The starting design is a 63-residue helical minibinder set against a nuclear transport factor 2 family protein from a Gemmatimonadota bacterium. Nothing is measured in the laboratory: every structure and every outcome is computed.

Target sequence: MSRLVWTLPALAAVTLLTSGVEAQNNEERAVITAAQAVFDAMEALDPEAFRNAMVPDGFLMAVRSETTRRTTRDDFAANIARQTRPMIERMWDPEVRIDGPVATVWAPYDFYSATEFSHCGTDAFQLAKTADGWKVVMISYTSHAPPTCSMHPDGPPR

Starting design: MSRLEELAAEMFEMLMGIKDAEEYQAFRERLMAEYAEENGLSEEEVEELDDALHKAEVRKFFP

In silico complex, binder last:
Amino acid sequence: MSRLVWTLPALAAVTLLTSGVEAQNNEERAVITAAQAVFDAMEALDPEAFRNAMVPDGFLMAVRSETTRRTTRDDFAANIARQTRPMIERMWDPEVRIDGPVATVWAPYDFYSATEFSHCGTDAFQLAKTADGWKVVMISYTSHAPPTCSMHPDGPPR
Amino acid sequence: MSRLEELAAEMFEMLMGIKDAEEYQAFRERLMAEYAEENGLSEEEVEELDDALHKAEVRKFFP
Repeated sequence: MSRLVWTLPALAAVTLLTSGVEAQNNEERAVITAAQAVFDAMEALDPEAFRNAMVPDGFLMAVRSETTRRTTRDDFAANIARQTRPMIERMWDPEVRIDGPVATVWAPYDFYSATEFSHCGTDAFQLAKTADGWKVVMISYTSHAPPTCSMHPDGPPR
Repeated sequence: MSRLEELAAEMFEMLMGIKDAEEYQAFRERLMAEYAEENGLSEEEVEELDDALHKAEVRKFFP
């Protein structure tokens, strides 16, 4: 009749281990959600949502073999404000690294203007945990065409 | 480069320096109407012109 007592400590230990994994997974999801907010703002054509997804001094860096092009958060928001068609950027299989208030997200992406394919590449996000949650500090990214990069495995956006 | 792509490139050169979103969109709409009328564009050709203009915008604003 003493075998039931031995199972309670094991269940408590498993619960503690799974709680630590859940906290780490929740922080990863929060970081991915913060990166995703950039794409959501582009699709919605919402420059204020875009500004809110990045820190005030944030910027984007388009990187090609011989050139880099820097666009500030506010200039990129102004570019969004001048569009009339949703800009669909998608990432998949993100690699997340977190050390306290610092995070990175590395993912392949594709980019559509409405239903028209434009380009694909890699997004490299830097994020910081602020008083208002995770915010994007900067995005460096490549721009290619297939087969140098791939489009989202689910096919064209709906 | 197609005829409509050439027209779109001309239109975008007039637009690209305008920073104010309301001014940009108003001028864009006026240019679309003027170019469609001046070139006798069909409804399908107007859609193709808009697509070409949008591609020019994406290349410049979202490189």

The binder's second helix and the loop before it lie along target Ala81 and Arg82. On the third helix, Asp50 and Asp51 form salt bridges with target Arg85, His54 hydrogen-bonds to Ser113, and Lys55 pairs with Glu116. Near the C-terminus, binder Phe61 rests on target Asn79 and Arg82, while Phe62 occupies a pocket formed by target Phe76, Asn79, Ile80, Gln83, Met87 and Phe111. Every substitution is made in the binder, and each mutant is built on and compared with the incumbent, the best design up to that point.

For p.Tyr24Phe, predicted binding improves relative to the starting design. Both rings lie against target Arg82 from the second helix, so the contacts do not explain the gain. The tyrosine hydroxyl has no hydrogen-bond partner on the target and appears dispensable. This mutant becomes the incumbent.

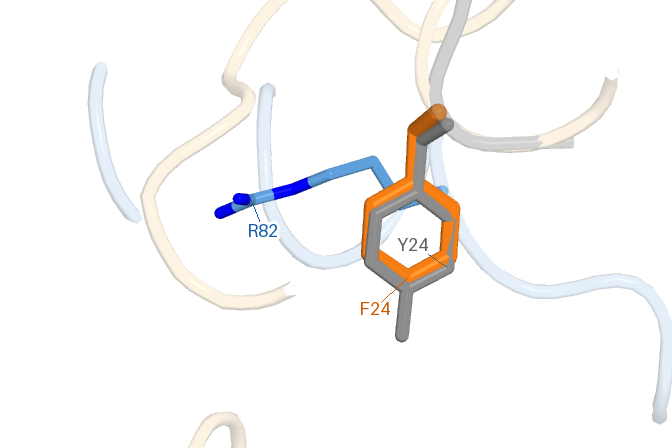
The p.Tyr24Phe site beside target Arg82, with the old side chain gray, the new one orange and target residues blue. In every panel, a dashed line is a polar contact in that particular model; some don't hold up in repeat predictions, and the text doesn't count them.

Carrying p.Phe62Glu, the binder forms a predicted interaction far weaker than the incumbent's. No reliable pose emerges for the mutant. Phe62 sits among largely nonpolar target side chains, and a carboxylate there would probably pay heavily for leaving water while replacing little of the ring's packing.

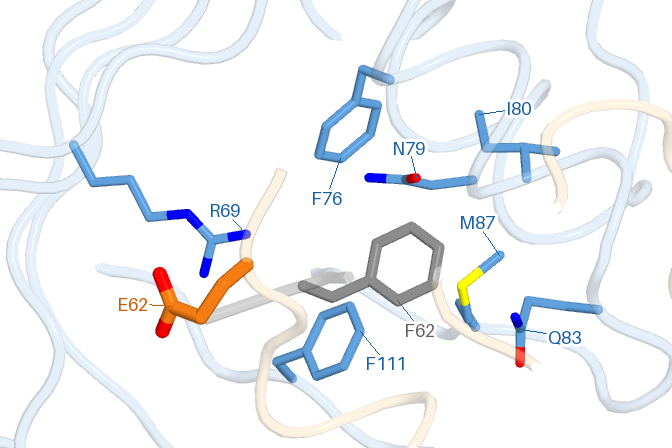
The p.Phe62Glu mutant overlaid on the incumbent's pose, near target Phe76, Ile80, Met87 and Phe111.

Evaluated together, p.His54Phe and p.Phe62Tyr give a binder expected to bind more weakly than the incumbent. Phe54 still touches target Arg85 and Ser113 but cannot make the histidine's hydrogen bond to Ser113. Tyr62 keeps Phe111 but otherwise trades its neighbors for Met42, Glu89, His119 and Tyr141, hydrogen-bonding to Glu89. Either change could be responsible.

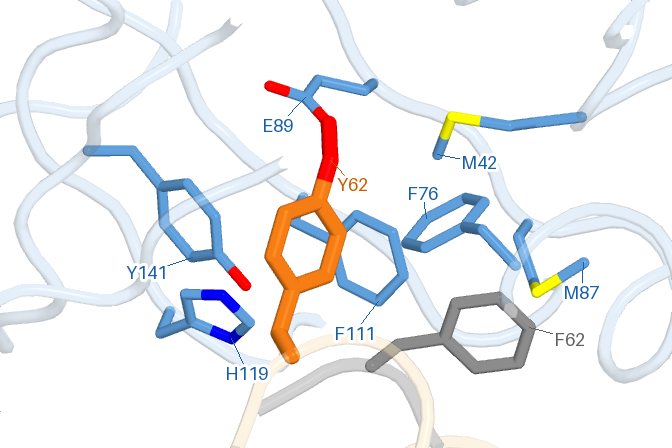
The p.Phe62Tyr site with target Met42, Glu89, Phe111, His119 and Tyr141.

The binder bearing p.Phe61Leu underperforms the incumbent in prediction. Leu61 leaves target Arg82 and reaches Phe76, Gln83 and Met87, part of the Phe62 pocket, while Phe62 picks up His119 and Tyr141. Backbone hydrogen bonds from binder Ile18 to Arg82 and from Lys60 to Arg69 disappear. An aromatic ring at position 61 may help hold the end of the helix in register.

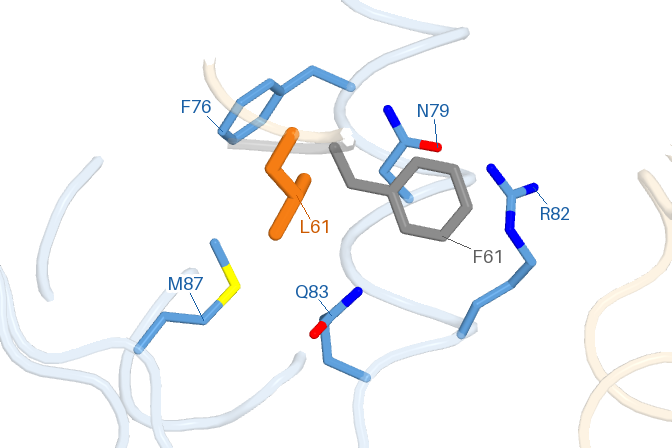
The p.Phe61Leu site with target Phe76, Asn79, Arg82, Gln83 and Met87.

With p.Phe24Tyr and p.Lys60Leu, computed binding is weakened relative to the incumbent. Leu60 keeps the backbone hydrogen bond to target Arg69 and removes a positive charge close to it, which would ordinarily help. Tyr24 stays on Arg82 but undoes the earlier gain. That reversion could account for the result, so the effect of leucine remains unresolved.

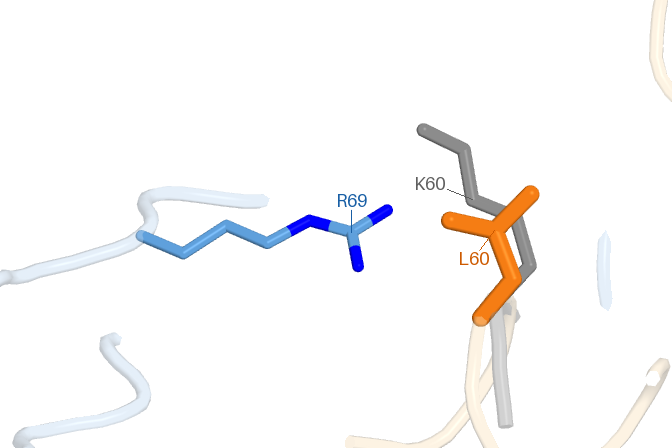
The p.Lys60Leu site beside target Arg69.

Carrying p.Phe62His, the binder is modelled to interact far more weakly than the incumbent. Its placement on the target is uncertain, so no new contacts can be trusted. Histidine is aromatic but smaller and more polar than phenylalanine, which suggests that a flat ring alone does not satisfy the pocket.

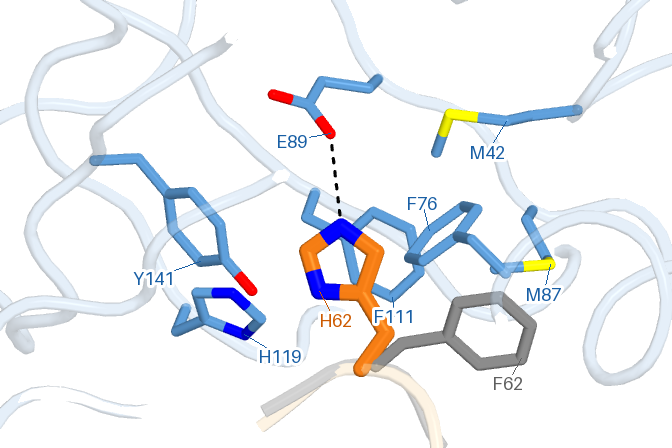
The p.Phe62His site with target Met42, Phe76, Met87, Glu89 and Phe111.

On evaluation, p.Phe62Trp yields a binder predicted to bind more weakly than the incumbent. The indole keeps most of the pocket contacts, losing target Asn79 and reaching Met42. The site evidently accommodates a larger hydrophobic ring, but the extra bulk probably fits less well.

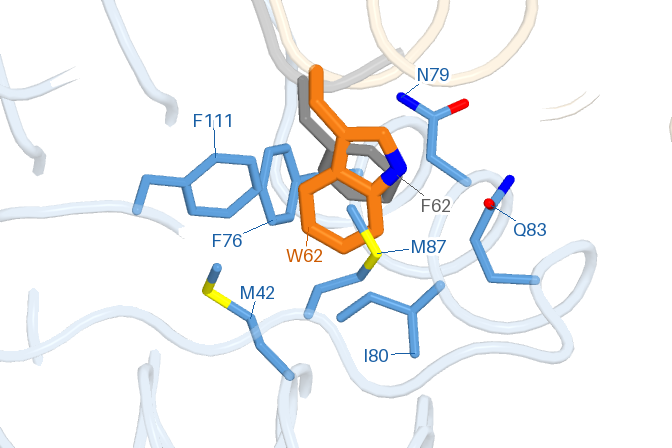
The p.Phe62Trp site among target Met42, Phe76, Ile80, Gln83, Met87 and Phe111.

The binder bearing p.Phe24Trp falls short of the incumbent in computed binding. Trp24 still lies on target Arg82, but nearby hydrogen bonds rearrange: binder Lys19 replaces Ile18 as a backbone partner of Arg82, and Gln25 switches from the backbone of Arg82 to that of Ala81. These exchanges do not clearly explain the loss, though phenylalanine is favored over both larger, more polar rings.

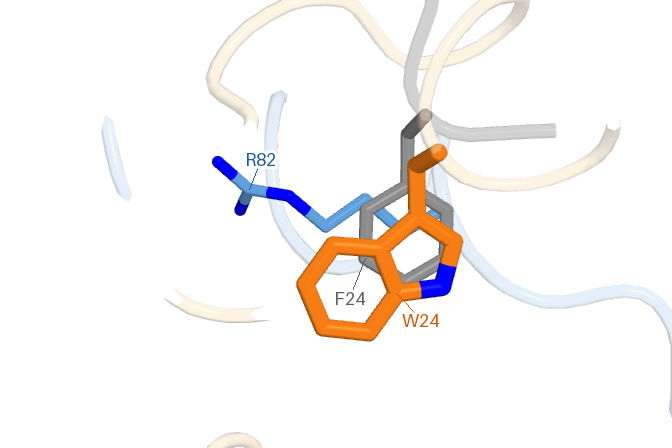
The p.Phe24Trp site beside target Arg82.

For p.Phe62Ala, predicted binding is greatly weakened relative to the incumbent. Of the pocket residues, Ala62 touches only target Phe111. Binder Pro63 moves onto Phe76 and Phe111, giving up Arg69 and its hydrogen bond to Tyr141. A methyl group apparently leaves too much of the pocket empty, and the proline does not compensate.

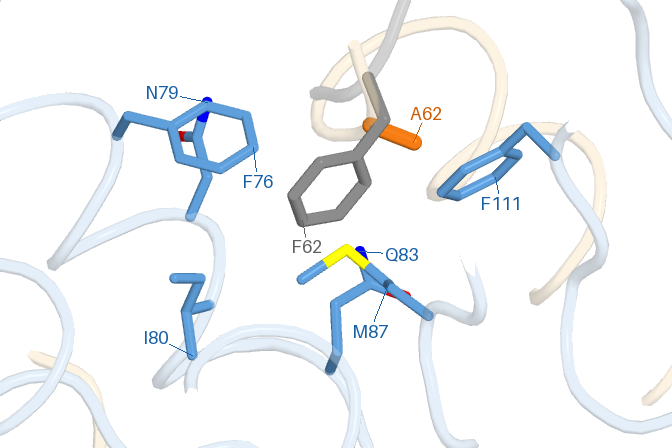
The p.Phe62Ala site with target Phe76, Ile80, Met87 and Phe111.

Carrying p.Ile18Phe and p.Phe61Thr, the binder forms a weaker predicted interaction than the incumbent. Phe18 finds no consistent partner, whereas Ile18 has a backbone hydrogen bond to target Arg82. Thr61 retains Asn79 and gains a backbone bond to Tyr141 but loses Arg82. The whole pose shifts, breaking the salt bridge between binder Asp50 and target Arg85. Both substitutions give up contact with Arg82, and their effects cannot be separated.

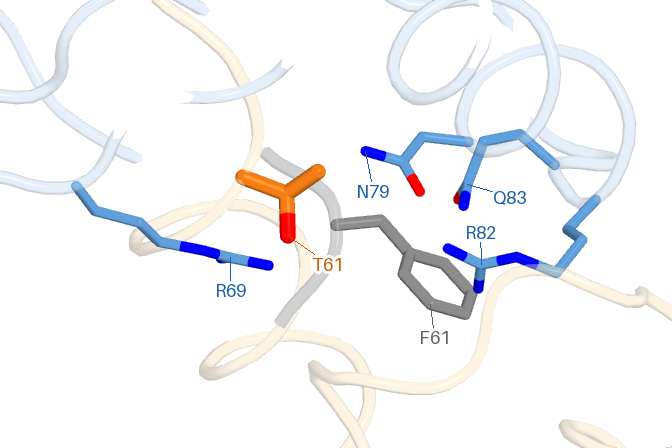
The p.Phe61Thr site with target Arg69, Asn79, Arg82 and Gln83.

Evaluated as a pair, p.Lys19Glu and p.Lys55Met are expected to bind more weakly than the incumbent. In the incumbent, loop residue Lys19 forms a salt bridge with target Asp75; Glu19 loses it and only grazes Arg82. Met55 exchanges the salt bridge to target Glu116 for packing against Glu116 and Ser118. With an ion pair removed at each site, this mutant alone cannot show which matters.

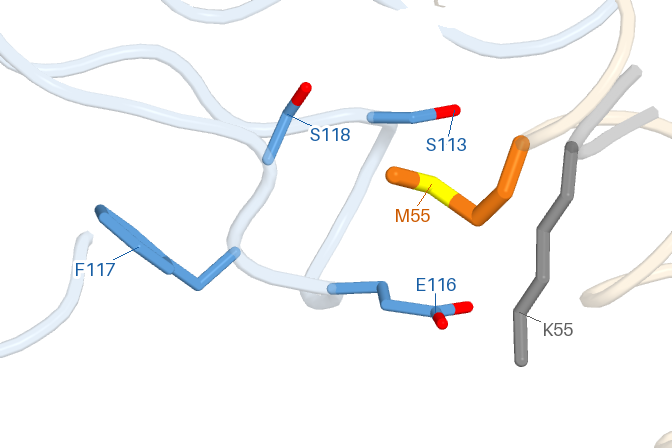
The p.Lys55Met site with target Ser113, Glu116, Phe117 and Ser118.

The binder bearing p.Phe61Tyr and p.Pro63Gln is predicted to outperform the incumbent. Tyr61 preserves the ring's contact with target Asn79 and Arg82, though not the backbone bond to Asn79. The terminal Gln63 gives up the proline's contacts with Arg69 and Tyr141, lying against His119 and Ser143 and hydrogen-bonding to Ser143 through its backbone. Binder Lys60 also no longer sits close to the like charge of Arg69. A more flexible terminus may settle better, but neither substitution is isolated. Both are carried forward.

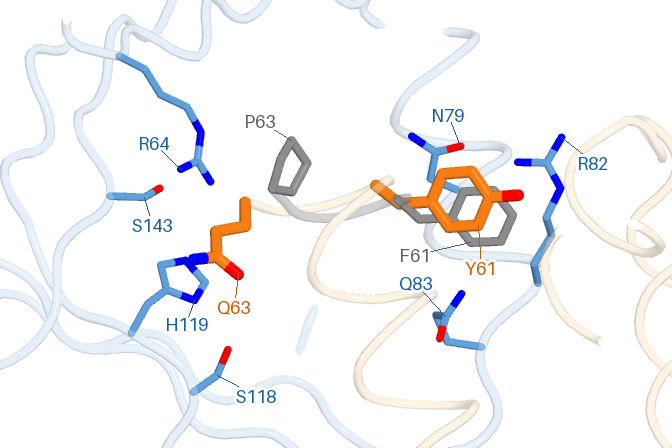
The p.Pro63Gln and p.Phe61Tyr sites with target Asn79, Arg82, His119 and Ser143.

For p.Lys55Met alone, computed binding improves relative to the incumbent. Methionine again replaces the Glu116 salt bridge with packing on target Glu116 and Ser118, and binder His54 moves its hydrogen bond from Ser113 to Arg85. An exposed ion pair often contributes little, so covering this strand surface may be worth more. The result points to p.Lys19Glu as the liability in the earlier pair, although the background differs. Met55 joins the incumbent.

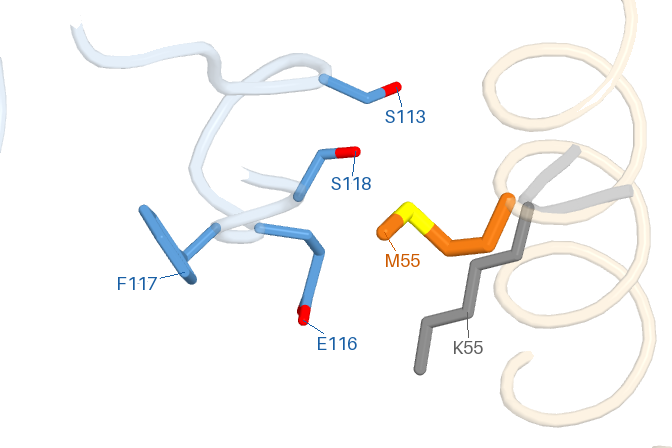
The p.Lys55Met site against target Ser113, Glu116, Phe117 and Ser118.

Carrying p.Tyr61Lys, the binder has a weaker modelled interaction than the incumbent. Lys61 still touches target Asn79 but brings a positive charge near Arg82, where the ring had rested. Repulsion and lost packing probably both contribute, consistent with the leucine and threonine mutants, which also lose this contact.

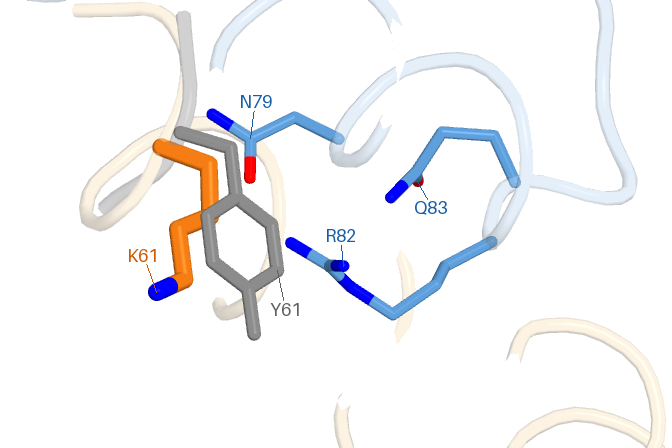
The p.Tyr61Lys site with target Asn79, Arg82 and Gln83.

On evaluation, the binder with p.Met55Arg and p.Glu57Asn is predicted to bind more weakly than the incumbent. Arg55 restores a salt bridge to target Glu116 but loses Ser118. Asn57 hydrogen-bonds to target Gln83, which Glu57 scarcely reaches, and binder Tyr61 comes off Arg82. The new polar bonds apparently do not repay the lost packing, though the cost cannot be assigned to either substitution.

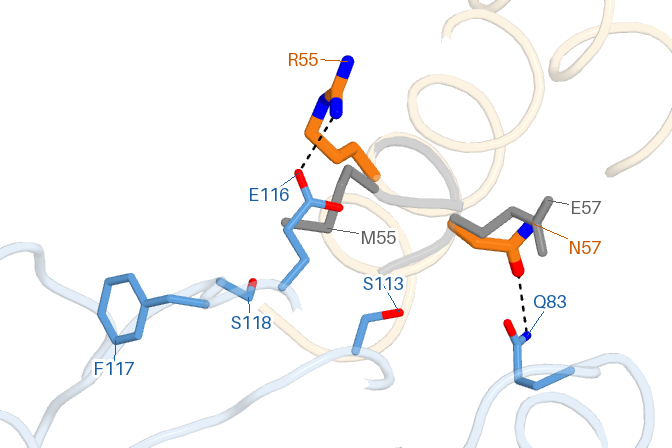
The p.Met55Arg and p.Glu57Asn sites with target Gln83, Glu116 and Ser118.

The binder bearing p.Asp51Ala and p.His54Ser outperforms the incumbent in prediction. Ala51 gives up a salt bridge with target Arg85 but also removes a negative charge near Glu116. Ser54 stays against Arg85 without the histidine's hydrogen bond. Binder Glu47 now engages Arg85 through a salt bridge and a backbone hydrogen bond, and Gln25 bonds to the backbone of Gln83. Smaller side chains may let the third helix seat better against the Arg85 loop. The pair is retained, and the credit belongs to it jointly.

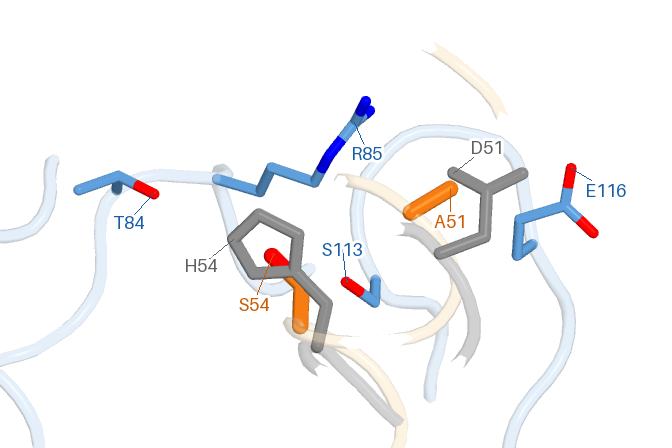
The p.His54Ser and p.Asp51Ala sites with target Thr84, Arg85, Ser113 and Glu116.

With p.Phe62Tyr alone, predicted binding is weakened relative to the incumbent. This time the ring stays in the pocket and hydrogen-bonds to the backbone of target Asn79 and Ile80, but loses its packing on Ile80. Binder Glu47 loses its backbone bond to Arg85, and Met55 leaves Ser113. Even with partners available, the hydroxyl seems to cost more in fit and desolvation than it returns.

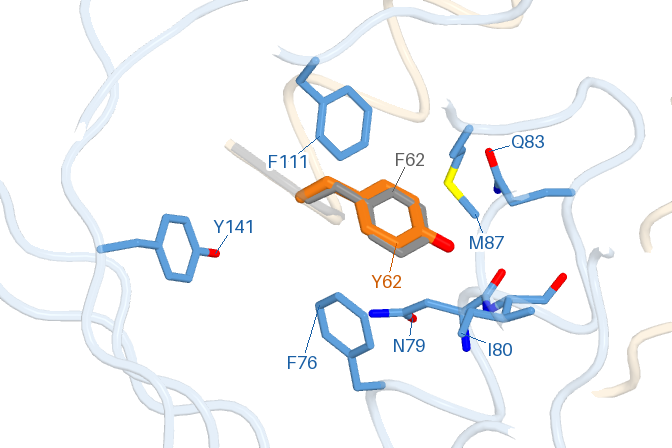
The p.Phe62Tyr site among target Phe76, Asn79, Ile80, Met87 and Phe111.

Carrying p.Asp50Trp and p.Ser54His, the binder forms a computed interaction weaker than the incumbent's. Trp50 only brushes target Arg85, forfeiting the aspartate's salt bridge, while His54 rests on Arg85 as serine does. Binder Arg28 gains hydrogen bonds to Arg82 and Thr84, but the backbone bond from Glu47 to Arg85 and the bond from Gln25 to Gln83 are lost. The missing charge and the added bulk are both plausible causes.

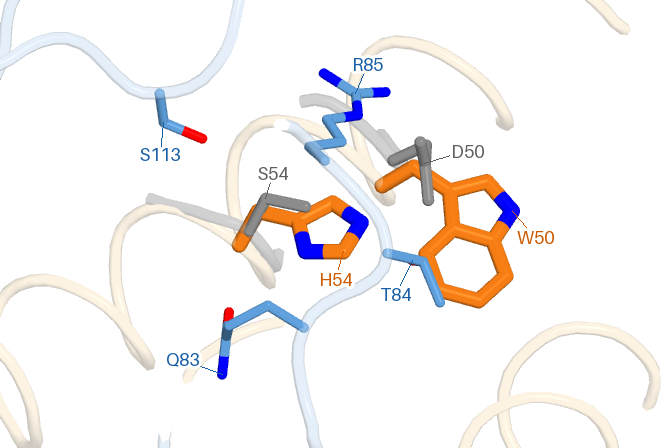
The p.Ser54His and p.Asp50Trp sites with target Gln83, Thr84, Arg85 and Ser113.

The best design overall carries p.Tyr24Phe, p.Asp51Ala, p.His54Ser, p.Lys55Met, p.Phe61Tyr and p.Pro63Gln. Its predicted binding is far better than that of the starting design, and its interface is modelled with confidence.

Final design: MSRLEELAAEMFEMLMGIKDAEEFQAFRERLMAEYAEENGLSEEEVEELDAALSMAEVRKYFQ

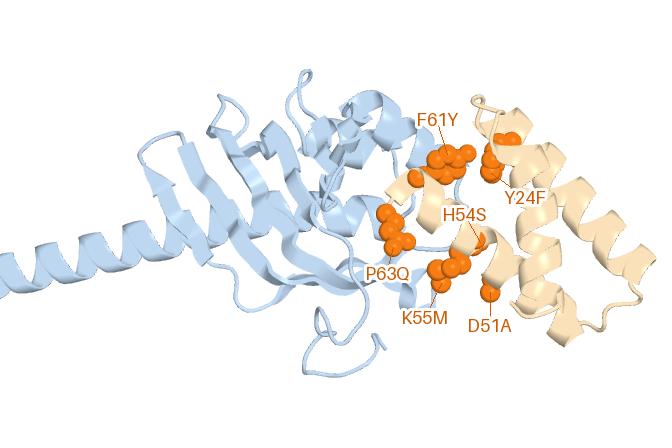
The whole final complex, with the target pale blue, the binder pale orange and the side chains that differ from the start as orange spheres.

Above all, the predictions favor phenylalanine at binder position 62, filling the target pocket lined by Phe76, Ile80, Met87 and Phe111. Tyrosine and tryptophan do worse there, and glutamate, histidine and alanine far worse. Target Arg82 is best flanked by aromatic rings, phenylalanine at binder position 24 and tyrosine or phenylalanine at 61, while leucine and lysine at 61 are disfavored. On the strand bearing target Ser113, Glu116 and Ser118, methionine at position 55 is preferred to a lysine salt bridge.

The remaining preferences rest on paired substitutions and are less certain. They favor acidic residues at binder positions 47 and 50 to meet target Arg85, small uncharged residues at 51 and 54, glutamine at 63 against target His119 and Ser143, and lysine over glutamate at 19. The modelled results argue against crowding the Arg85 loop, placing a like charge beside Arg82 at position 61, and trading well-fitted packing for an extra hydrogen bond or ion pair.